Substitutions in an antibody Fv designed against a YdhG-like protein

The target was a YdhG-like domain-containing protein from Weeksellaceae.

Target sequence: MMKTFEDYFSQFDEELIDKLETIRSEIKKEIPEATECIKYLMPTFVYETKNLIHFAAFTNHIGLYPGPEAVAFLERELSNYKTSKGAIQIPLEDDIHLDLIKKIVQHAKERILKTTKTTNK

Starting heavy (HC) and light (LC) variable domains, each numbered sequentially: VH: QVQLVQSGAEVKKPGASVKVSCKASGYTFTDNSMNWVRQAPRQGLEWMGMIRIRRNTTRYAQKFKDRVTMTRDTSTSTVYMELSSLRSEDTAVYYCARNATHNAIIFPAYWGQGTLVTVSS VL: DIVMTQTPLSLSVTPGQPASISCRSSESLLQVPGYNKLYWYLHKPGQPPQLLIYLASNRASGVPDRFSGSGSGTDFTLKISRVEAEDVGVYYCMQTFGPPWTFGGGTKVEIK

Predicted starting complex, target first:
Amino acid sequence: MMKTFEDYFSQFDEELIDKLETIRSEIKKEIPEATECIKYLMPTFVYETKNLIHFAAFTNHIGLYPGPEAVAFLERELSNYKTSKGAIQIPLEDDIHLDLIKKIVQHAKERILKTTKTTNK
Amino acid sequence: QVQLVQSGAEVKKPGASVKVSCKASGYTFTDNSMNWVRQAPRQGLEWMGMIRIRRNTTRYAQKFKDRVTMTRDTSTSTVYMELSSLRSEDTAVYYCARNATHNAIIFPAYWGQGTLVTVSS
Amino acid sequence: DIVMTQTPLSLSVTPGQPASISCRSSESLLQVPGYNKLYWYLHKPGQPPQLLIYLASNRASGVPDRFSGSGSGTDFTLKISRVEAEDVGVYYCMQTFGPPWTFGGGTKVEIK
């Protein structure tokens, strides 16, 4: 059973792992308090007990799942990517744009902080 | 084309170590990861772990984690598997097996000829 | 660990007749994005294992079309439409869904 990002990565070739590790590293850099786990059979970062972002590899793209609020907020920045209500598709032939990853997870972090304040009453 | 040539048979006493080599040719050595798989007499195949050549990282099955070391030498296109604290149960044929890739997914596809390691007192 | 169970343990087949081998996994091997992480190998004594089928249903290069794989999730089948003398050996299924990568117990195929 998959328990770690390393377990999940073990199934892929070197080129895909490089891209997945790039995403992992940028998220850790931006949100060092986030912890890693596997949920829904995907690498998942958790911040303040809430899911920050999931990501996974697919046949022709990497999927990012920051939730619908982040996707909506970054609509213009995401104009070159295929998106749906909580998901962003990064084609495997594209480079990973670190500034985009940064914006996505910072927005997700801020969303969680607002939600946490609301529920702590 | 793809060839994996392993070192010759070895006879060891319990408590010793053995280091089996696997020399690769017919492809770019750093492009593909390598597994080690063994088969004890009258038993099935058992995966021991994998080394990623370009990254120089390893993943070991938990059963072997404290006793196995996998290394590589890119100048000679050779992978090594060292198993320490040998027991009679470690008597087996040891195979190196190179991964192939389909849509970034890896799996063992090309196998060396095998190396018999006999552990007896 | 994912347990791989093969049936039957052995087969004795008249040349030219079909053979069918079953493999069942303790967990689903179907992964997002929808690939079954299941493989079939033939292991003849004195030779290394040979990959026959990858990702449940794809024949490896050089493998005759009399070999076919099918199934999904937890239940998989290898079929040989007409067994030939060169097909004798032990057949193993194997999974790469999660480490440790595990093999089935094997199915010995013999000619009667």

All structures and binding effects described here were computed, and would need confirmation by experiment.

The first mutant carried HC A104R in CDR-H3, where alanine shared a backbone hydrogen bond with target D13 and rested against L16. In the modelled complex, it bound more favorably than the starting sequence. Arginine kept both contacts and added packing and salt bridges with target D13 and E15, suggesting that charge pairing helped in this background. The mutant became the parent sequence.

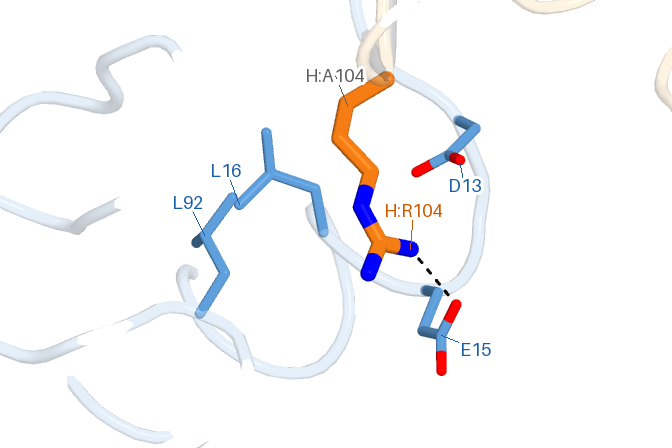
HC A104R beside target D13, E15 and L16, with the old side chain in gray, the new one in orange and target residues in blue. In every panel, a dashed line is a polar contact in that particular model; a bond that most other predictions lack is treated as absent in the text.

The neighboring isoleucine, replaced in HC I105D, only grazed target Q11. Relative to the parent sequence, predicted affinity was lowered. Aspartate made only marginal contact with target Q11 and F12, so its charge may have lost favorable interactions with water without finding a partner. Isoleucine was retained.

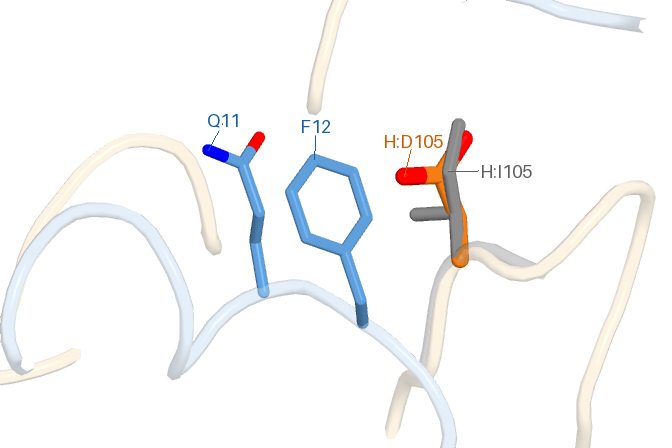
HC I105D beside target Q11 and F12.

LC K37R exchanged a CDR-L1 lysine that was hydrogen-bonded to target Q11. The predicted result was essentially no change in binding. Arginine made the same bond, while contact with target T59 passed from LC Y35 to LC P33. Either basic residue appeared to serve as the donor, and lysine was kept.

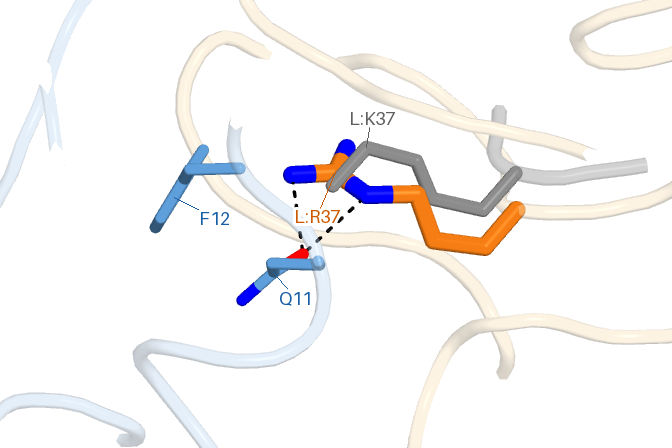
LC K37R beside target Q11 and F12.

HC R52F replaced a CDR-H2 arginine that hydrogen-bonded to the backbone of target S10 and F12, lay against E14 and I17, and formed a salt bridge with E14. The modelled interface became stronger. Phenylalanine gave up the polar bonds but covered target S10, E14 and I17. Nearby, HC M50 met target S10, and the backbones of HC I53 and R54 gained hydrogen bonds to target E14. A nonpolar ring probably suited this partly hydrophobic surface better than a charge, and may have freed target E14 to engage the loop backbone. The substitution was carried forward.

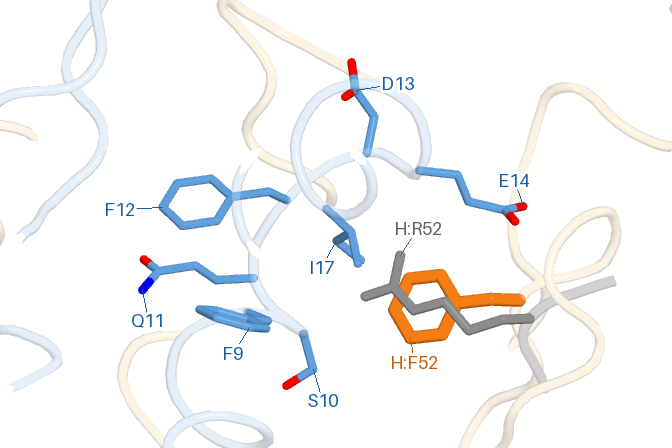
HC R52F among target S10, F12, E14 and I17.

The next mutant combined HC I53L/T101Y with LC F97R. The backbone of HC I53 bonded to target E14, HC T101 contacted target D13, and LC F97 in CDR-L3 leaned on target L41. Predicted binding was impaired, and the set was discarded. Both new HC residues kept those contacts, whereas LC R97 scarcely reached target M2 and L41. Placing a charge beside these hydrophobic residues was a plausible cause, although it was not tested alone.

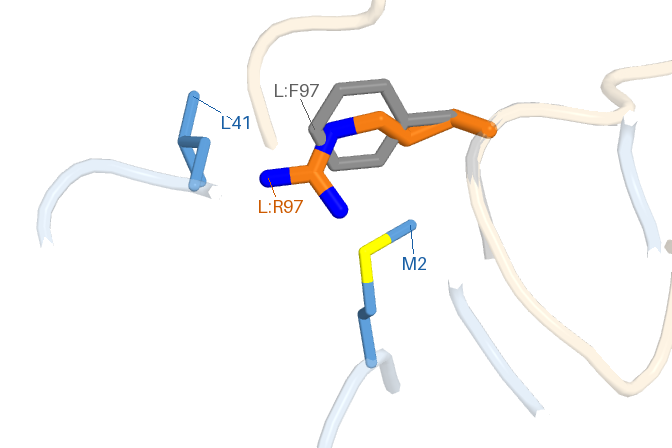
LC F97R beside target M2 and L41.

LC K37R was then examined with HC F52 in place, the lysine still bonding to target Q11. Compared with the parent sequence, the mutant showed no appreciable change in computed affinity. Arginine again held target Q11, and LC Q31 gained a hydrogen bond to the backbone of target L41, apparently to little effect. The parent sequence was unchanged.

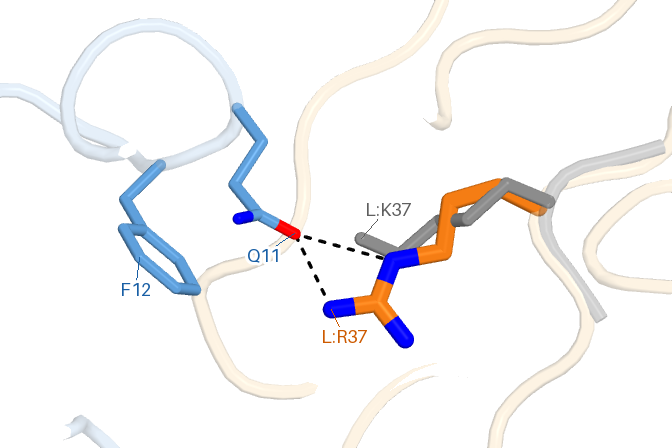
LC K37R near target Q11 and F12.

HC R104G was combined with LC Q31M/K37R. HC R104 formed salt bridges with target D13 and E15 and touched L16, LC Q31 brushed target Y8, Q11 and L41, and LC K37 bonded to target Q11. In the model, the mutant bound about as favorably as the parent sequence, and it was not adopted. Glycine kept only the backbone bond to target D13, while LC R37 still held target Q11. New contacts of LC M31 with target M2 and LC P33 with target T59 may have offset the lost salt bridges, or those bridges may have mattered little here.

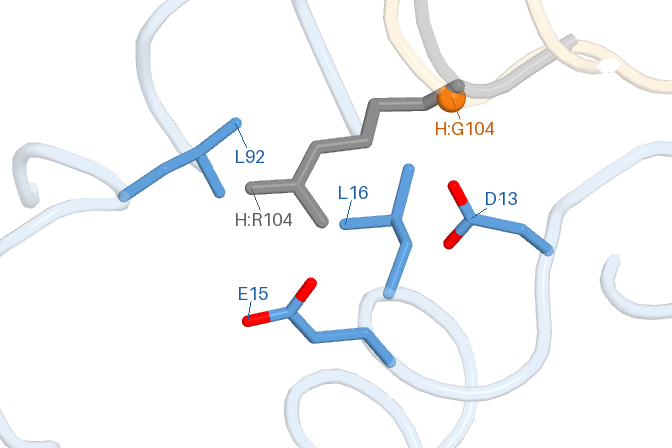
HC R104G beside target D13, E15 and L16.

HC F52K put a positive charge in place of the ring lying over target S10, E14 and I17. Predicted affinity fell relative to the parent sequence. Lysine kept these contacts and restored the hydrogen bonds to the backbone of target S10 and F12, although HC R59 lost its packing against target S10. Both basic residues had thus fared worse than phenylalanine, suggesting that their polar bonds did not repay the cost of partly burying a charge. Phenylalanine stayed.

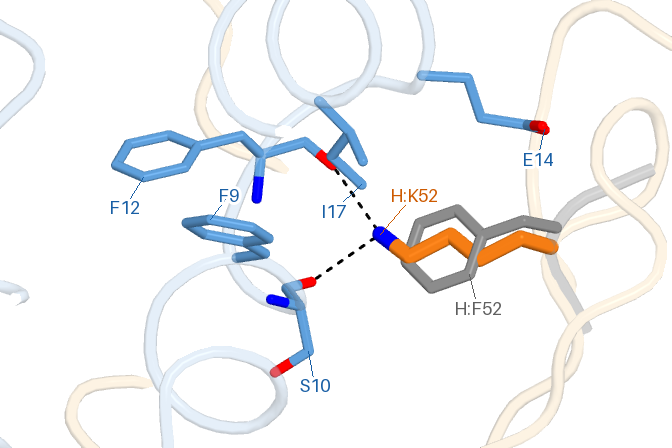
HC F52K among target S10, F12, E14 and I17.

HC F52Y/I106Y with LC V32L enlarged three hydrophobic residues. HC F52 covered target S10, E14 and I17, HC I106 fitted against target Q11, F12 and D13, and LC V32 met target F58. The predicted result was a large loss of binding, and the mutant was dropped. HC Y52 added a hydrogen bond to the backbone of target S10, and LC L32 additionally reached target M42. HC Y106 kept its backbone bond to target Q11 but no longer packed against it, and HC R59 and T101 lost packing with target S10 and D13, respectively. Crowding was possible, but contacts were also gained elsewhere, and these mixed changes did not explain the size of the loss.

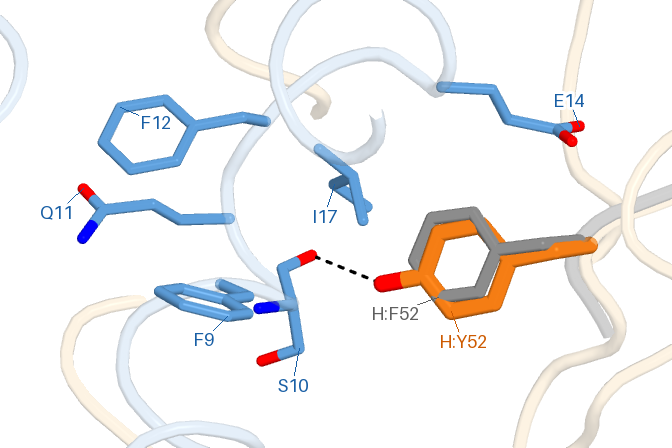
HC F52Y among target S10, F12, E14 and I17.

In LC P33D/K37R/G98T, the original proline rested on target F58, the lysine bonded to target Q11, and the CDR-L3 glycine had no persistent contact. The interface was predicted to become stronger, and this mutant became the parent sequence. LC D33 and R37 preserved the earlier contacts, while LC T98 reached target M2. LC Q31 settled against target Y8, and HC R59 traded packing on target S10 for hydrogen bonds to that residue and the E6 backbone. Since LC K37R alone had been neutral, the gain probably involved one or both of the other substitutions.

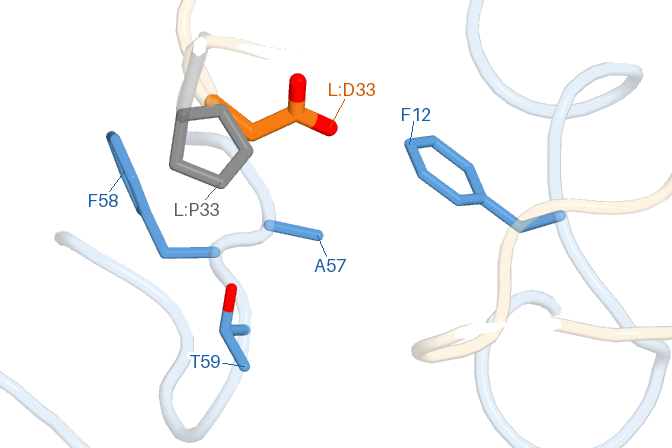
LC P33D beside target A57, F58 and T59.

LC E27V/D33W/R37E altered CDR-L1 residues that contacted target M1, F58 and Q11, respectively. Binding was impaired in the prediction, and none was kept. Tryptophan spread across target F12, A57, F58 and T59, but valine lost both the packing and the backbone hydrogen bond at target M1, and glutamate touched target Q11 without bonding to it. Packing with target Y8, E15 and M42 also disappeared. These losses may have outweighed the larger aromatic contact, though no single substitution could be blamed.

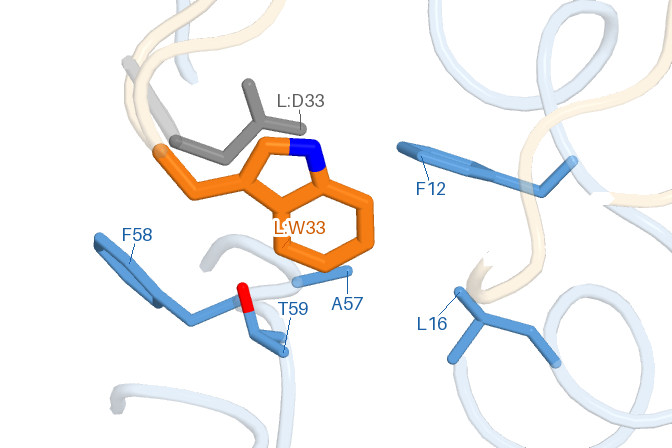
LC D33W beside target F12, A57, F58 and T59.

HC R59K shortened a CDR-H2 side chain that formed a salt bridge with target D7 and hydrogen bonds with S10 and the E6 backbone. The mutant showed essentially no change in predicted affinity. Lysine retained only the salt bridge, implying that the additional bonds contributed little. Arginine remained in the parent sequence.

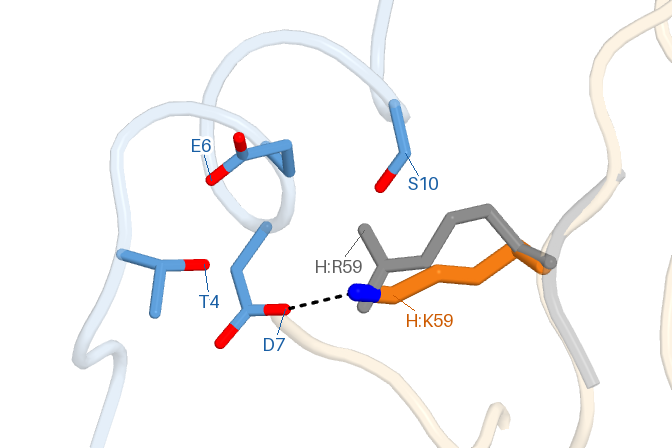
HC R59K beside target E6, D7 and S10.

HC N103G removed a CDR-H3 side chain that lay against target T59. The modelled mutant bound about as favorably as the parent sequence and was not taken further. Glycine made no lasting contact, and HC T101 lost its contact with target D13, so neither interaction seemed essential.

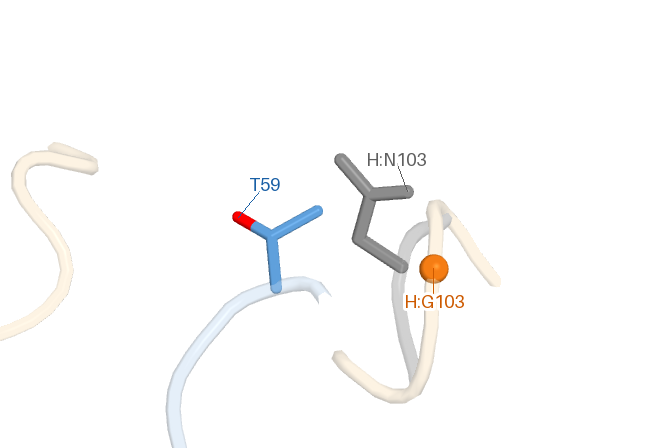
HC N103G beside target T59.

HC R54K replaced an arginine that packed and hydrogen-bonded with target E14 and formed a salt bridge with D18. Computed affinity was neither clearly raised nor lowered. Lysine kept only the bond from its own backbone to target E14. The lost salt bridge may have been dispensable because HC R55 also paired with target D18. Arginine was retained.

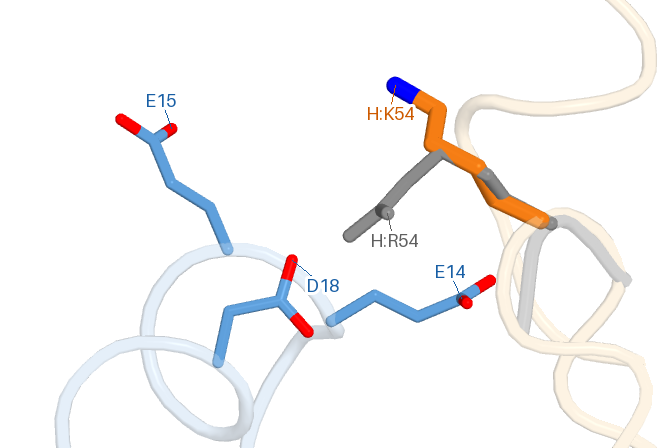
HC R54K beside target E14, E15 and D18.

HC R54K/N103L/R104G changed the residues that engaged target E14 and D18, target T59, and target D13, E15 and L16, respectively. The expected result was little change in binding, and the parent sequence stood. Leucine still met target T59 and LC P99 gained contact with target S10, while lysine and glycine kept only their backbone hydrogen bonds. The contacts did not explain why glycine was again tolerated at HC 104 when arginine had outperformed alanine, though backbone flexibility or the accompanying substitutions may have compensated.

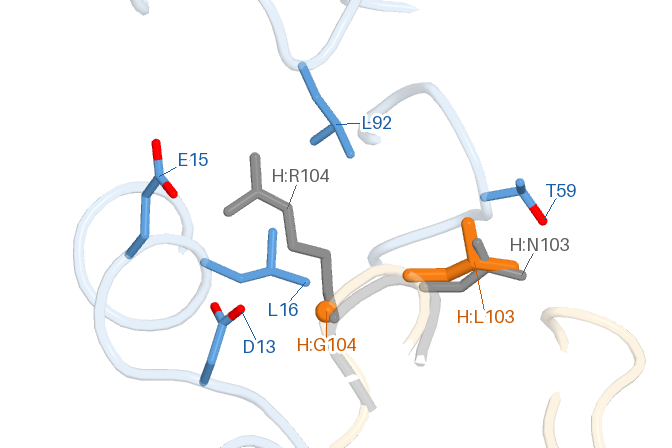
HC N103L/R104G beside target D13, E15, L16 and T59.

HC N103Y introduced an aromatic ring where asparagine touched target T59. The modelled interface became neither appreciably stronger nor weaker. Tyrosine found no partner beyond that same loop residue, consistent with a peripheral position indifferent to side-chain size. Asparagine was kept.

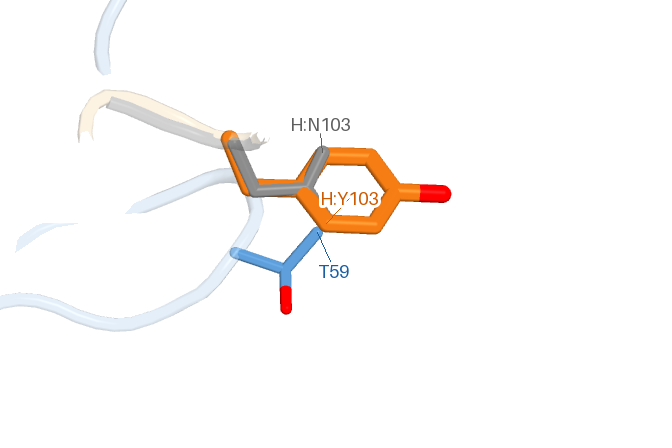
HC N103Y beside target T59.

LC W101F reduced a CDR-L3 ring that made only glancing contact with target S10. Predicted binding was preserved. Phenylalanine was just as loosely engaged, suggesting that neither ring contributed much directly, and tryptophan stayed.

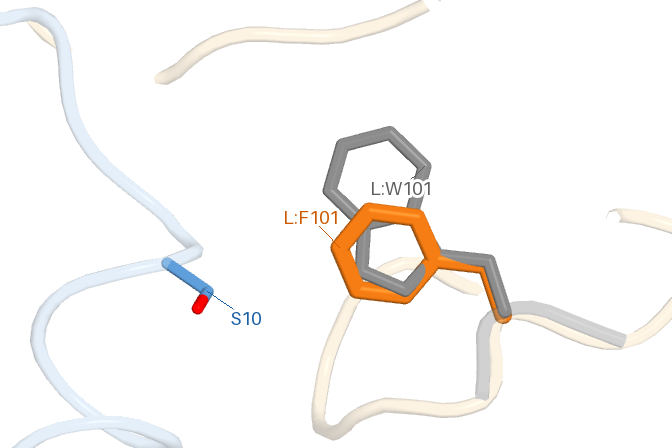
LC W101F beside target S10.

The best design of the series carried HC R52F/A104R and LC P33D/K37R/G98T. It was predicted to bind far more favorably than the starting sequence, and its interface was modelled with confidence.

Final sequence: VH: QVQLVQSGAEVKKPGASVKVSCKASGYTFTDNSMNWVRQAPRQGLEWMGMIFIRRNTTRYAQKFKDRVTMTRDTSTSTVYMELSSLRSEDTAVYYCARNATHNRIIFPAYWGQGTLVTVSS VL: DIVMTQTPLSLSVTPGQPASISCRSSESLLQVDGYNRLYWYLHKPGQPPQLLIYLASNRASGVPDRFSGSGSGTDFTLKISRVEAEDVGVYYCMQTFTPPWTFGGGTKVEIK

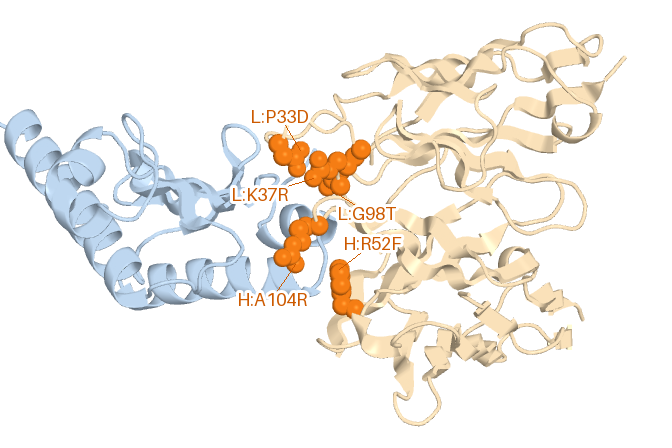
The final complex, with the target in pale blue, the binder in pale orange and side chains that differ from the start as orange spheres.

Overall, the predictions favored a binder that followed the target's acidic N-terminal region from E6 to D18. Backbone hydrogen bonds from HC 53 and 54 to target E14, HC 104 to target D13 and HC 106 to target Q11 persisted through substitution. The clearest side-chain preference was at HC 52, where phenylalanine over target S10, E14 and I17 surpassed both arginine and lysine. Basic residues at HC 54, 55, 59 and 104 complemented the surrounding target carboxylates, although lysine sufficed at HC 54 and 59, and glycine was tolerated at HC 104 in combinations.

On the LC, the predictions favored a basic hydrogen-bond donor at position 37 for target Q11, with E27, V32, D33, F97 and T98 together covering target M1, M2, M42 and F58. HC 103 accepted varied side chains, and LC 101 a smaller ring. The models disfavored a positive charge at HC 52 and aspartate at HC 105. On the weaker evidence of combined substitutions, they also argued against arginine at LC 97, removing the hydrogen bonds of LC 27 and 37, and especially enlarging HC 52, HC 106 and LC 32 at once.